# Ranking mutations in an antibody Fv against a Csx3 protein

The surface this antibody covers on its target, a CRISPR-associated protein of the Csx3 family, consists of an extended stretch near the C-terminus and the neighboring strands and loops. It presents acidic side chains, aromatic rings and exposed backbone.

Target sequence: MKEDVLFELEEKEKYTILSFRMEKNLVPSALYNLSPPNVNTRKGLILNGRGPIWLYAFLVHFYHPTPFLAVYDPRVGAVVIASHVPEFRPGDVLDIYLGEG

Starting antibody: VH: EVQLVQSGAEVKKPGSSVKVSCKASGGSSSVYAVSWVRQAPGQGLEWMGVIDPSRGVANYAQKFQGRVTITADESTSTAYMELSSLRSEDTAVYYCARSPVEGISILALAYWGQGTLVTVSS VL: NFMLTQPHSVSESPGKTVTISCTRSSGDIGKMSVQWYQQRPGSAPTTVIYDNNKRPSGVPDRFSGSIDSSSNSASLTISGLKTEDEADYYCQSRDSSELIGVFGGGTKLTVL

Predicted complex (target, then binder):
């Protein structure tokens, strides 16, 4: 299947940014063959992209094993969703600015 | 080097509106967020709001919510701040300011405009 | 939401070191970045520290920023004081949950 979701990784010193975008409207069946990229599992992960609610839920579940997982909200910052490290808890906000890729 | 150049001083009557512009020039590259900060005579700095022009998202201090509108025109590298229902206590120098890079706080202000004096008097 | 409290004024002799404090009333100061701005009379502010401890190009390394989580405060330290350092200094951070900026009340530095 042609990739309906395009992913880009940017590994930083303290975390990885996973940016994603869709070139066209996404339907739920796109999840059947979705293969999100491997990430450095020793670093936290920040999801940055526009997508439907169920795509975000899928990616959050998929990347749960990372030390912490955040989603970027331009009205707030990077919101921590899950954490396996004491430095972060769900609801914490990372004070960073990510542009639209 | 990036320069932020603001529109000139204005004298306004109570109840009117003012719109201040902030144009980026020089070594401009990526579009970055622009904050607006004011300073009343003899007073400290007061944060008003910020816009992320790439996403078109603005956030405002609660004190100004409903009276301030911050916009940006990426094609001209210009941000605008409009303050309505002006009162005498809105007399201040208004500054635009801009963050240096992505990956740090949107409110980390590195570049400042020269300031625009807005005087509200009857 | 929260306040950033600075001393109203500090003074010190040329060549010495001064530290200006910035105490956060609620939320963890270490979770949100702290900026420091210098404002000379009649001029626009300029940035001397951003992202807690980073200096913009052109700011001398005698300006440094630090965070002390135990006192919930940030500090601007200026070593080798010069008379040109006489200015107002403001710290700034943001709310822990909303993208809203907050400045400290400012500190007047006098170099005697």
């Amino acid at each position: 299947m042609k990739e309906d979701v395009l992913f880009e990784l940017e590994e930083k010193e303290k975390y990885t940014i996973l940016s994603f975008r869709m070139e066209k409207n996404l339907v739920p069946s796109a999840l059947y063959n979705l293969s999100p990229p491997n990430v450095n599992t020793r670093k936290g992960l920040i999801l940055n992209g526009r997508g439907p609610i169920w795509l975000y839920a899928f990616l959050v579940h998929f990347y749960h094993p990372t030390p912490f997982l955040a989603v970027y909200d331009p009205r707030v910052g990077a919101v921590v969703i899950a954490s396996h490290v004491p430095e972060f808890r769900p609801g914490d906000v990372l004070d960073i600015y990510l542009g639209e890729g | 080097e990036v320069q932020l150049v603001q529109s000139g001083a204005e004298v306004k009557k109570p109840g009117s509106s003012v719109k201040v512009s902030c144009k980026a020039s020089g070594g401009s590259s990526s579009v970055y967020a622009v904050s607006w900060v004011r300073q009343a005579p003899g007073q400290g700095l007061e944060w008003m709001g910020v816009i992320d022009p790439s996403r078109g998202v603005a956030n405002y201090a609660q004190k100004f919510q409903g009276r301030v509108t911050i916009t940006a025109d990426e094609s001209t590298s210009t941000a605008y701040m409009e303050l309505s229902s002006l009162r005498s206590e809105d007399t201040a120098v208004y500054y635009c300011a801009r963050s240096p890079v992505e990956g740090i706080s949107i409110l980390a202000l590195a570049y400042w405009g020269q300031g625009t004096l807005v005087t509200v008097s009857s | 939401n929260f306040m950033l409290t600075q001393p109203h004024s500090v003074s010190e002799s040329p060549g010495k070191t001064v530290t200006i404090s910035c105490t956060r009333s609620s939320g963890d100061i270490g979770k949100m970045s702290v900026q420091w701005y210098q404002q000379r009379p009649g001029s626009a502010p300029t940035t001397v520290i951003y992202d807690n401890n980073k200096r913009p190009s052109g700011v001398p390394d005698r300006f440094s920023g630090s965070i002390d989580s135990s006192s919930n405060s940030a500090s601007l330290t200026i070593s080798g004081l010069k008379t040109e350092d006489e200015a107002d200094y403001y710290c700034q951070s943001r709310d822990s949950s909303e993208l809203i900026g907050v400045f400290g009340g400012g500190t007047k530095l006098t170099v005697l």

Every structure and binding effect described here is a computational prediction, with no measurement behind it. Numbering runs sequentially along each chain. Each round makes one mutation in the parent sequence, meaning the best design so far, and is compared with it.

## Round 1: heavy-chain E to H at position 102

Heavy-chain E102, in CDR-H3, lies against target Y97 and hydrogen-bonds to the backbone of target G99. With histidine, the design ranks about the same, and the parent sequence stays. The new side chain hydrogen-bonds to target E10 and touches target L98, apparently trading one set of contacts for a comparable one.

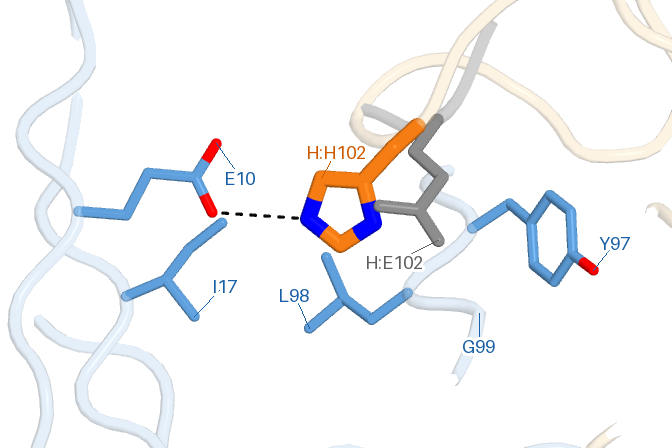
Heavy-chain E to H at position 102, with the old side chain gray, the new one orange, and target E10, I17, Y97, L98 and G99 blue. Only one of the repeated predictions is pictured each time, with dashes for its possible hydrogen bonds; the text goes by what most predictions agree on, which may be fewer bonds.

## Round 2: heavy-chain S to N at position 99

Heavy-chain S99, in CDR-H3, only grazes target Y97. The asparagine variant is predicted to bind more tightly and becomes the parent sequence. Asparagine rests against that tyrosine, so its extra size probably fills space that serine leaves open.

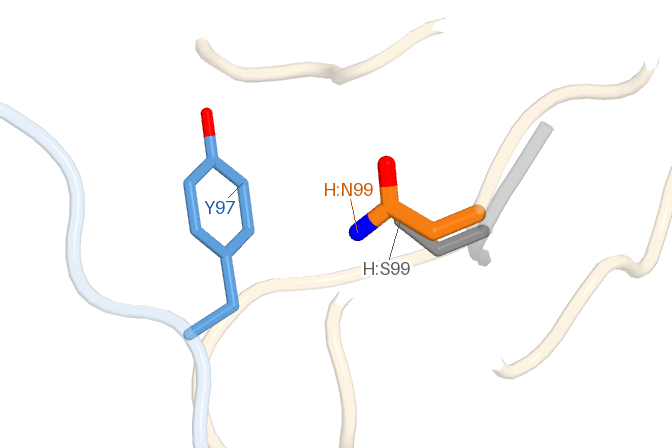
Heavy-chain S to N at position 99, with target Y97.

## Round 3: light-chain K to R at position 31

Light-chain K31, in CDR-L1, forms a salt bridge with target D92. Arginine leaves predicted binding essentially unchanged and is not kept. It preserves the bridge and adds a hydrogen bond to the backbone of target E87, without evident benefit.

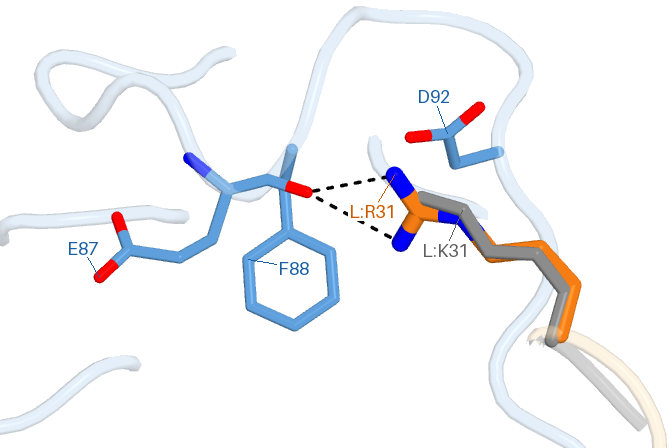
Light-chain K to R at position 31, with target E87, F88 and D92.

## Round 4: heavy-chain G to A at position 103

Heavy-chain G103, in CDR-H3, pairs backbone to backbone with target Y97. Alanine is predicted to destabilize the complex greatly, so glycine stays. The hydrogen bond disappears, and heavy-chain V31, A33 and D52 lose interactions with the same tyrosine as new contacts form elsewhere. The loop may need glycine's small size or backbone freedom to seat properly.

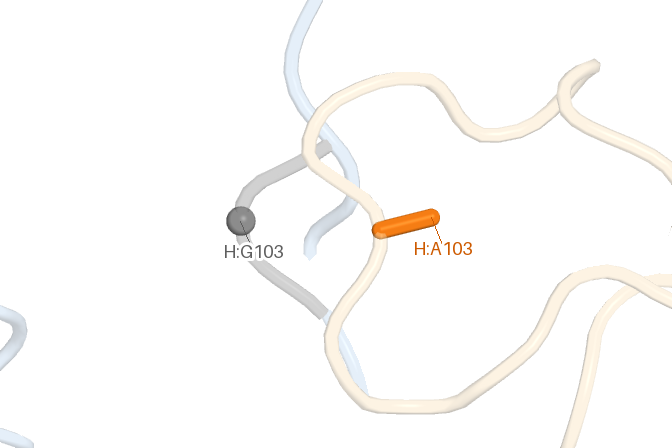
Heavy-chain G to A at position 103, with the old binder overlaid on the new pose and no target residue close enough to draw.

## Round 5: heavy-chain V to G at position 101

Heavy-chain V101, in CDR-H3, has only marginal contact with target Y97. Glycine ranks higher and is carried forward. Its contact is just as marginal, so the interface does not explain the gain. Removing a branched side chain might ease strain in the loop.

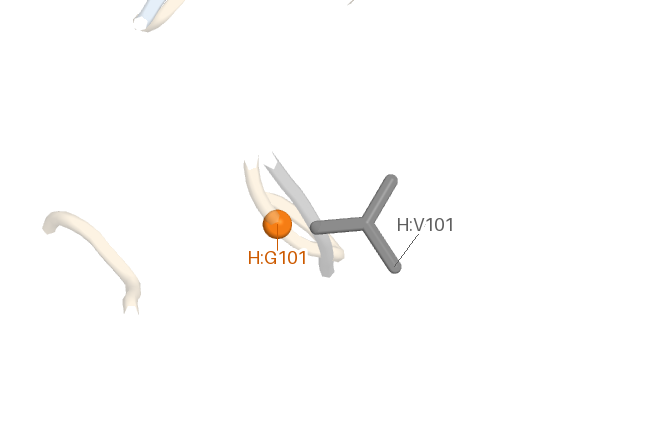
Heavy-chain V to G at position 101, with no target residue close enough to draw.

## Round 6: heavy-chain R to Y at position 55

Heavy-chain R55, in CDR-H2, hydrogen-bonds to target N48 and the backbone of target L98 and G99, while lying against target Y72, P74 and E100. The tyrosine variant is predicted to bind far more weakly and is dropped. Only the contact with target P74 survives, suggesting that a rigid ring poorly replaces arginine's flexible reach and hydrogen-bond donors.

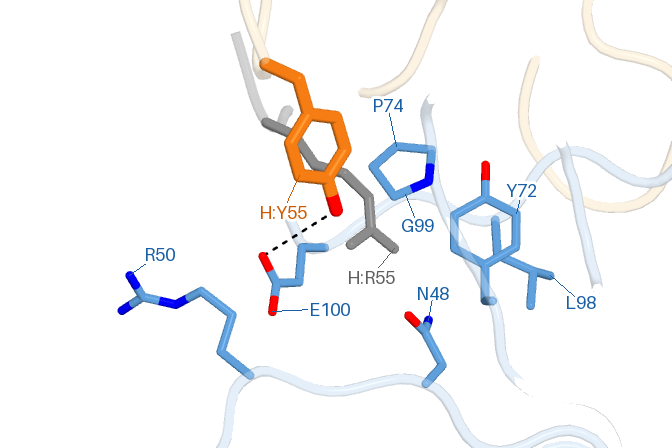
Heavy-chain R to Y at position 55, with target N48, R50, Y72, P74 and L98 through E100.

## Round 7: light-chain S to E at position 97

Light-chain S97, in CDR-L3, brushes target V76 and V93. Glutamate ranks level with the parent sequence, which is retained. It merely skims target V76, so the added charge probably lies too far out to matter.

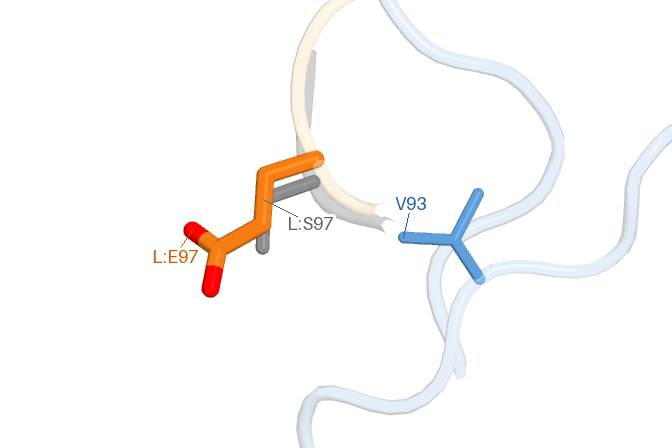
Light-chain S to E at position 97, with target V93.

## Round 8: heavy-chain R to L at position 55

Heavy-chain R55 links target N48, Y72 and P74 with the target's C-terminal stretch. Leucine is predicted to impair binding severely and is set aside. It touches only target P74, while heavy-chain A33 and E102 lose contacts too. A short, nonpolar side chain seems unable to serve this partly polar site.

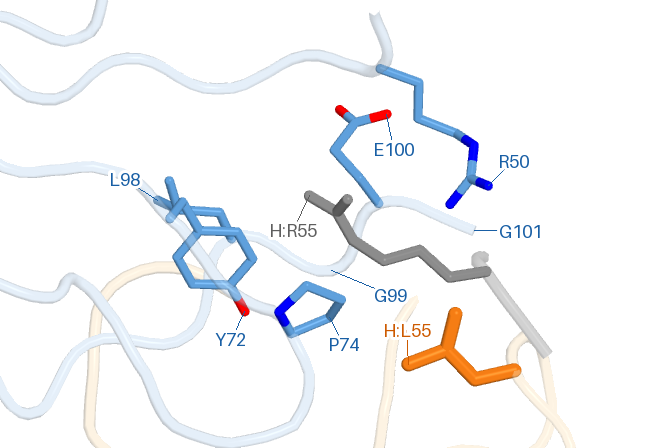
Heavy-chain R to L at position 55, with target R50, Y72, P74 and L98 through G101.

## Round 9: heavy-chain P to T at position 53

Heavy-chain P53, in CDR-H2, scarcely reaches target Y97. Threonine is predicted to stabilize the complex and joins the parent sequence. It makes little contact either, and light-chain K31 loses its salt bridge to target D92, so the contacts offer no explanation. Releasing proline's backbone constraint may help the loop settle.

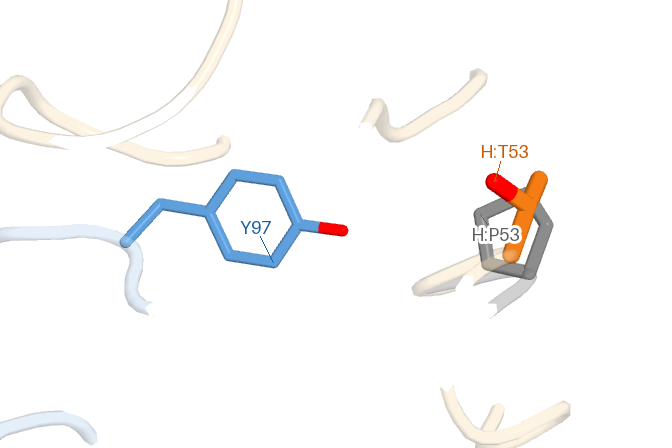
Heavy-chain P to T at position 53, with target Y97.

## Round 10: heavy-chain R to K at position 55

Heavy-chain R55 now hydrogen-bonds to target N48 and the target L98 backbone, and touches target Y72, P74, G99 and E100. Lysine ranks lower, so arginine remains. The lysine bonds to the backbone of target L98 and G99 and still touches target P74 and E100, but misses target N48 and Y72. Positive charge alone appears insufficient without arginine's broad, flat guanidinium group.

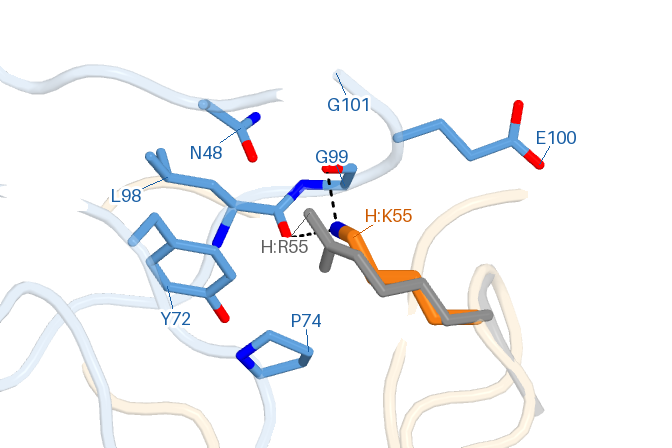
Heavy-chain R to K at position 55, with target N48, Y72, P74 and L98 through G101.

## Round 11: heavy-chain A to L at position 33

Heavy-chain A33, in CDR-H1, sits against target Y97. With leucine the design ranks far lower and is discarded. Leucine still meets the tyrosine, but heavy-chain S105 and light-chain S33 lose backbone hydrogen bonds to target D95, even as heavy-chain I106 gains contacts. The added bulk probably shifts the target stretch out of position.

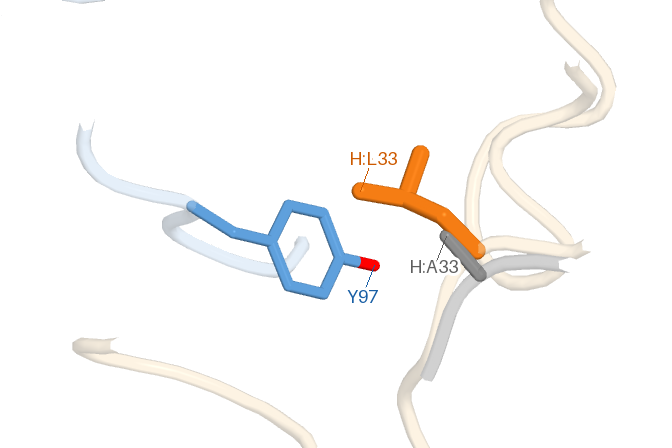
Heavy-chain A to L at position 33, with target Y97.

## Round 12: light-chain L to I at position 99

Light-chain L99, in CDR-L3, leans on target R75. Predicted binding is about the same with isoleucine, and the parent sequence stands. Isoleucine adds backbone pairing with target R75 and contact with target V76. Light-chain K31 meanwhile loses its bond to the target E87 backbone, possibly offsetting those additions.

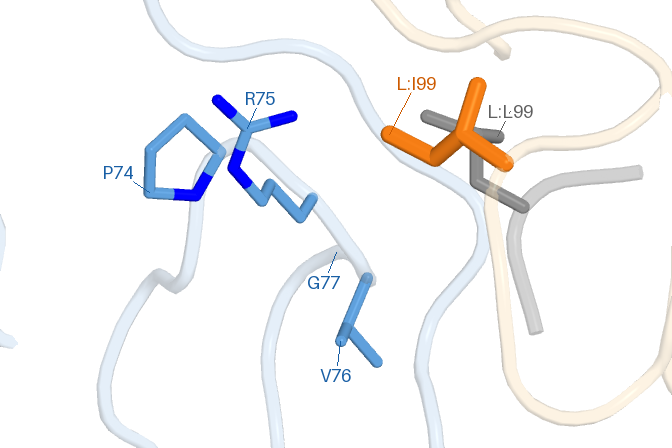
Light-chain L to I at position 99, with target P74 through G77.

## Round 13: heavy-chain R to Y at position 55

Tyrosine again replaces heavy-chain R55, the partner of target N48 and the target L98 backbone, this time with heavy-chain T53 present. The variant is predicted to bind more weakly and is not kept. Here tyrosine hydrogen-bonds to target N48 and contacts target R50, Y72, P74, G99 and E100. It lacks the backbone bond and the positive charge, which suggests that broad contact cannot replace them.

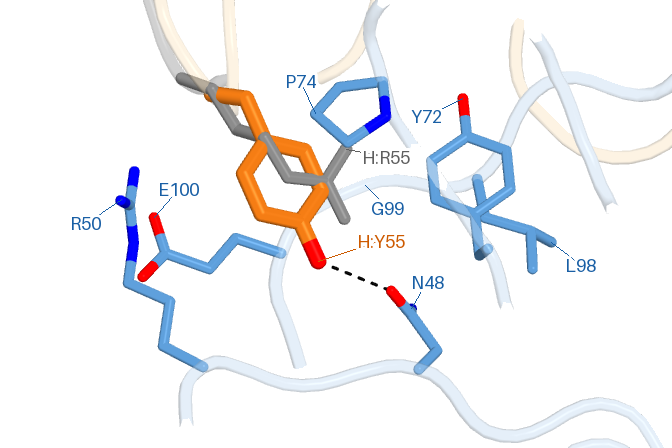
Heavy-chain R to Y at position 55, with target N48, R50, Y72, P74 and L98 through E100.

## Round 14: light-chain M to Y at position 32

Light-chain M32, in CDR-L1, lies across target V93 and D95. Tyrosine is predicted to impair binding, so methionine stays. The ring makes only glancing contact with both residues, probably because it cannot follow the surface as flexible methionine does.

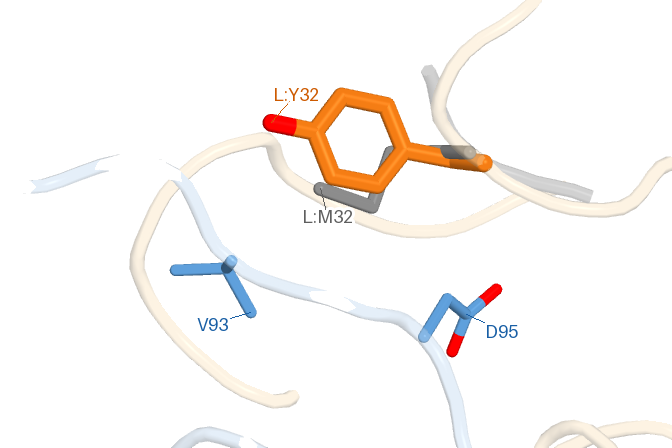
Light-chain M to Y at position 32, with target V93 and D95.

## Round 15: heavy-chain S to T at position 54

Heavy-chain S54, in CDR-H2, touches target G99 and hydrogen-bonds to the target E100 backbone. Threonine leaves the ranking about where it is and is not adopted. Both interactions persist, with added packing against target E100, so the shared hydroxyl probably matters more than the extra methyl.

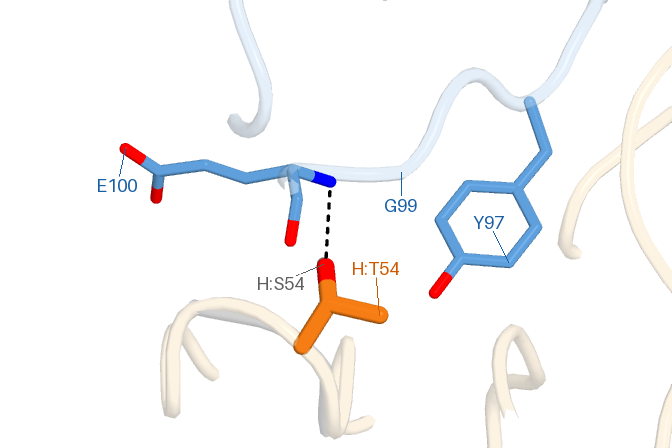
Heavy-chain S to T at position 54, with target Y97, G99 and E100.

## Round 16: heavy-chain D to W at position 52

Heavy-chain D52, in CDR-H2, rests against target Y97 and hydrogen-bonds to it. The tryptophan variant ranks far lower, leaving the parent sequence in place. Its complex cannot be modelled reliably, so its contacts are unknown. A large indole could plausibly crowd the tyrosine and remove its polar partner.

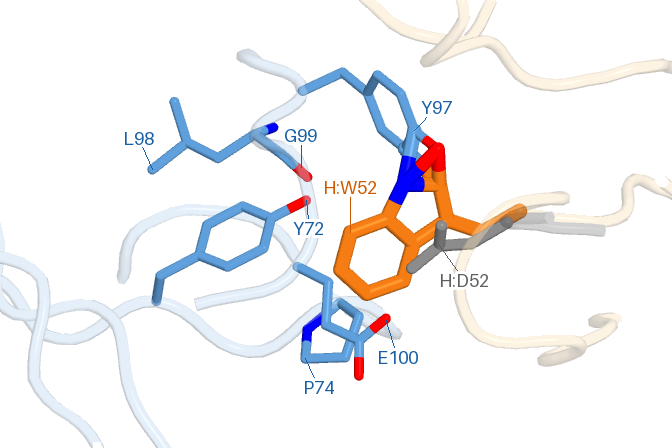
Heavy-chain D to W at position 52, with target Y72, P74 and Y97 through E100.

## The resulting design

The best design carries heavy-chain S to N at position 99, V to G at position 101 and P to T at position 53. It ranks far higher than the start, and its interface is predicted with confidence.

Final antibody: VH: EVQLVQSGAEVKKPGSSVKVSCKASGGSSSVYAVSWVRQAPGQGLEWMGVIDTSRGVANYAQKFQGRVTITADESTSTAYMELSSLRSEDTAVYYCARNPGEGISILALAYWGQGTLVTVSS VL: NFMLTQPHSVSESPGKTVTISCTRSSGDIGKMSVQWYQQRPGSAPTTVIYDNNKRPSGVPDRFSGSIDSSSNSASLTISGLKTEDEADYYCQSRDSSELIGVFGGGTKLTVL

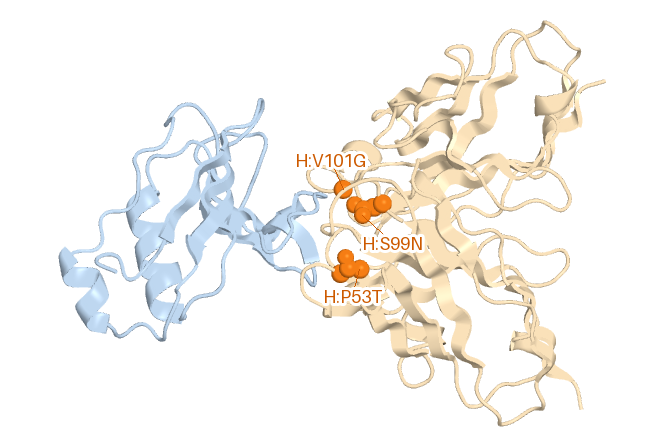
The whole final complex, with the target pale blue, the antibody pale orange and the side chains that differ from the start as orange spheres.

## What this target wants from a binder

The predictions favor a close fit around target Y97: small alanine at heavy-chain 33, hydrogen-bonding aspartate at heavy-chain 52 and asparagine at heavy-chain 99. Heavy-chain G103 through S105 pair with the backbone of target Y97 and D95. The added bulk tried at heavy-chain 33, 52 and 103 is heavily penalized and best avoided.

At heavy-chain 55 they favor arginine over lysine, leucine and tyrosine, probably because it alone reaches both target N48 and the target's C-terminal backbone. Light-chain S33 and R94, neither of them varied, supply polar partners for target D95, while light-chain 32 prefers flexible methionine to tyrosine.

Positions with little direct contact also count: the predictions prefer threonine at heavy-chain 53 and glycine at heavy-chain 101, perhaps through loop shape. Conservative swaps at light-chain 31 and 99 and heavy-chain 54 are tolerated, but their extra contacts bring no predicted gain.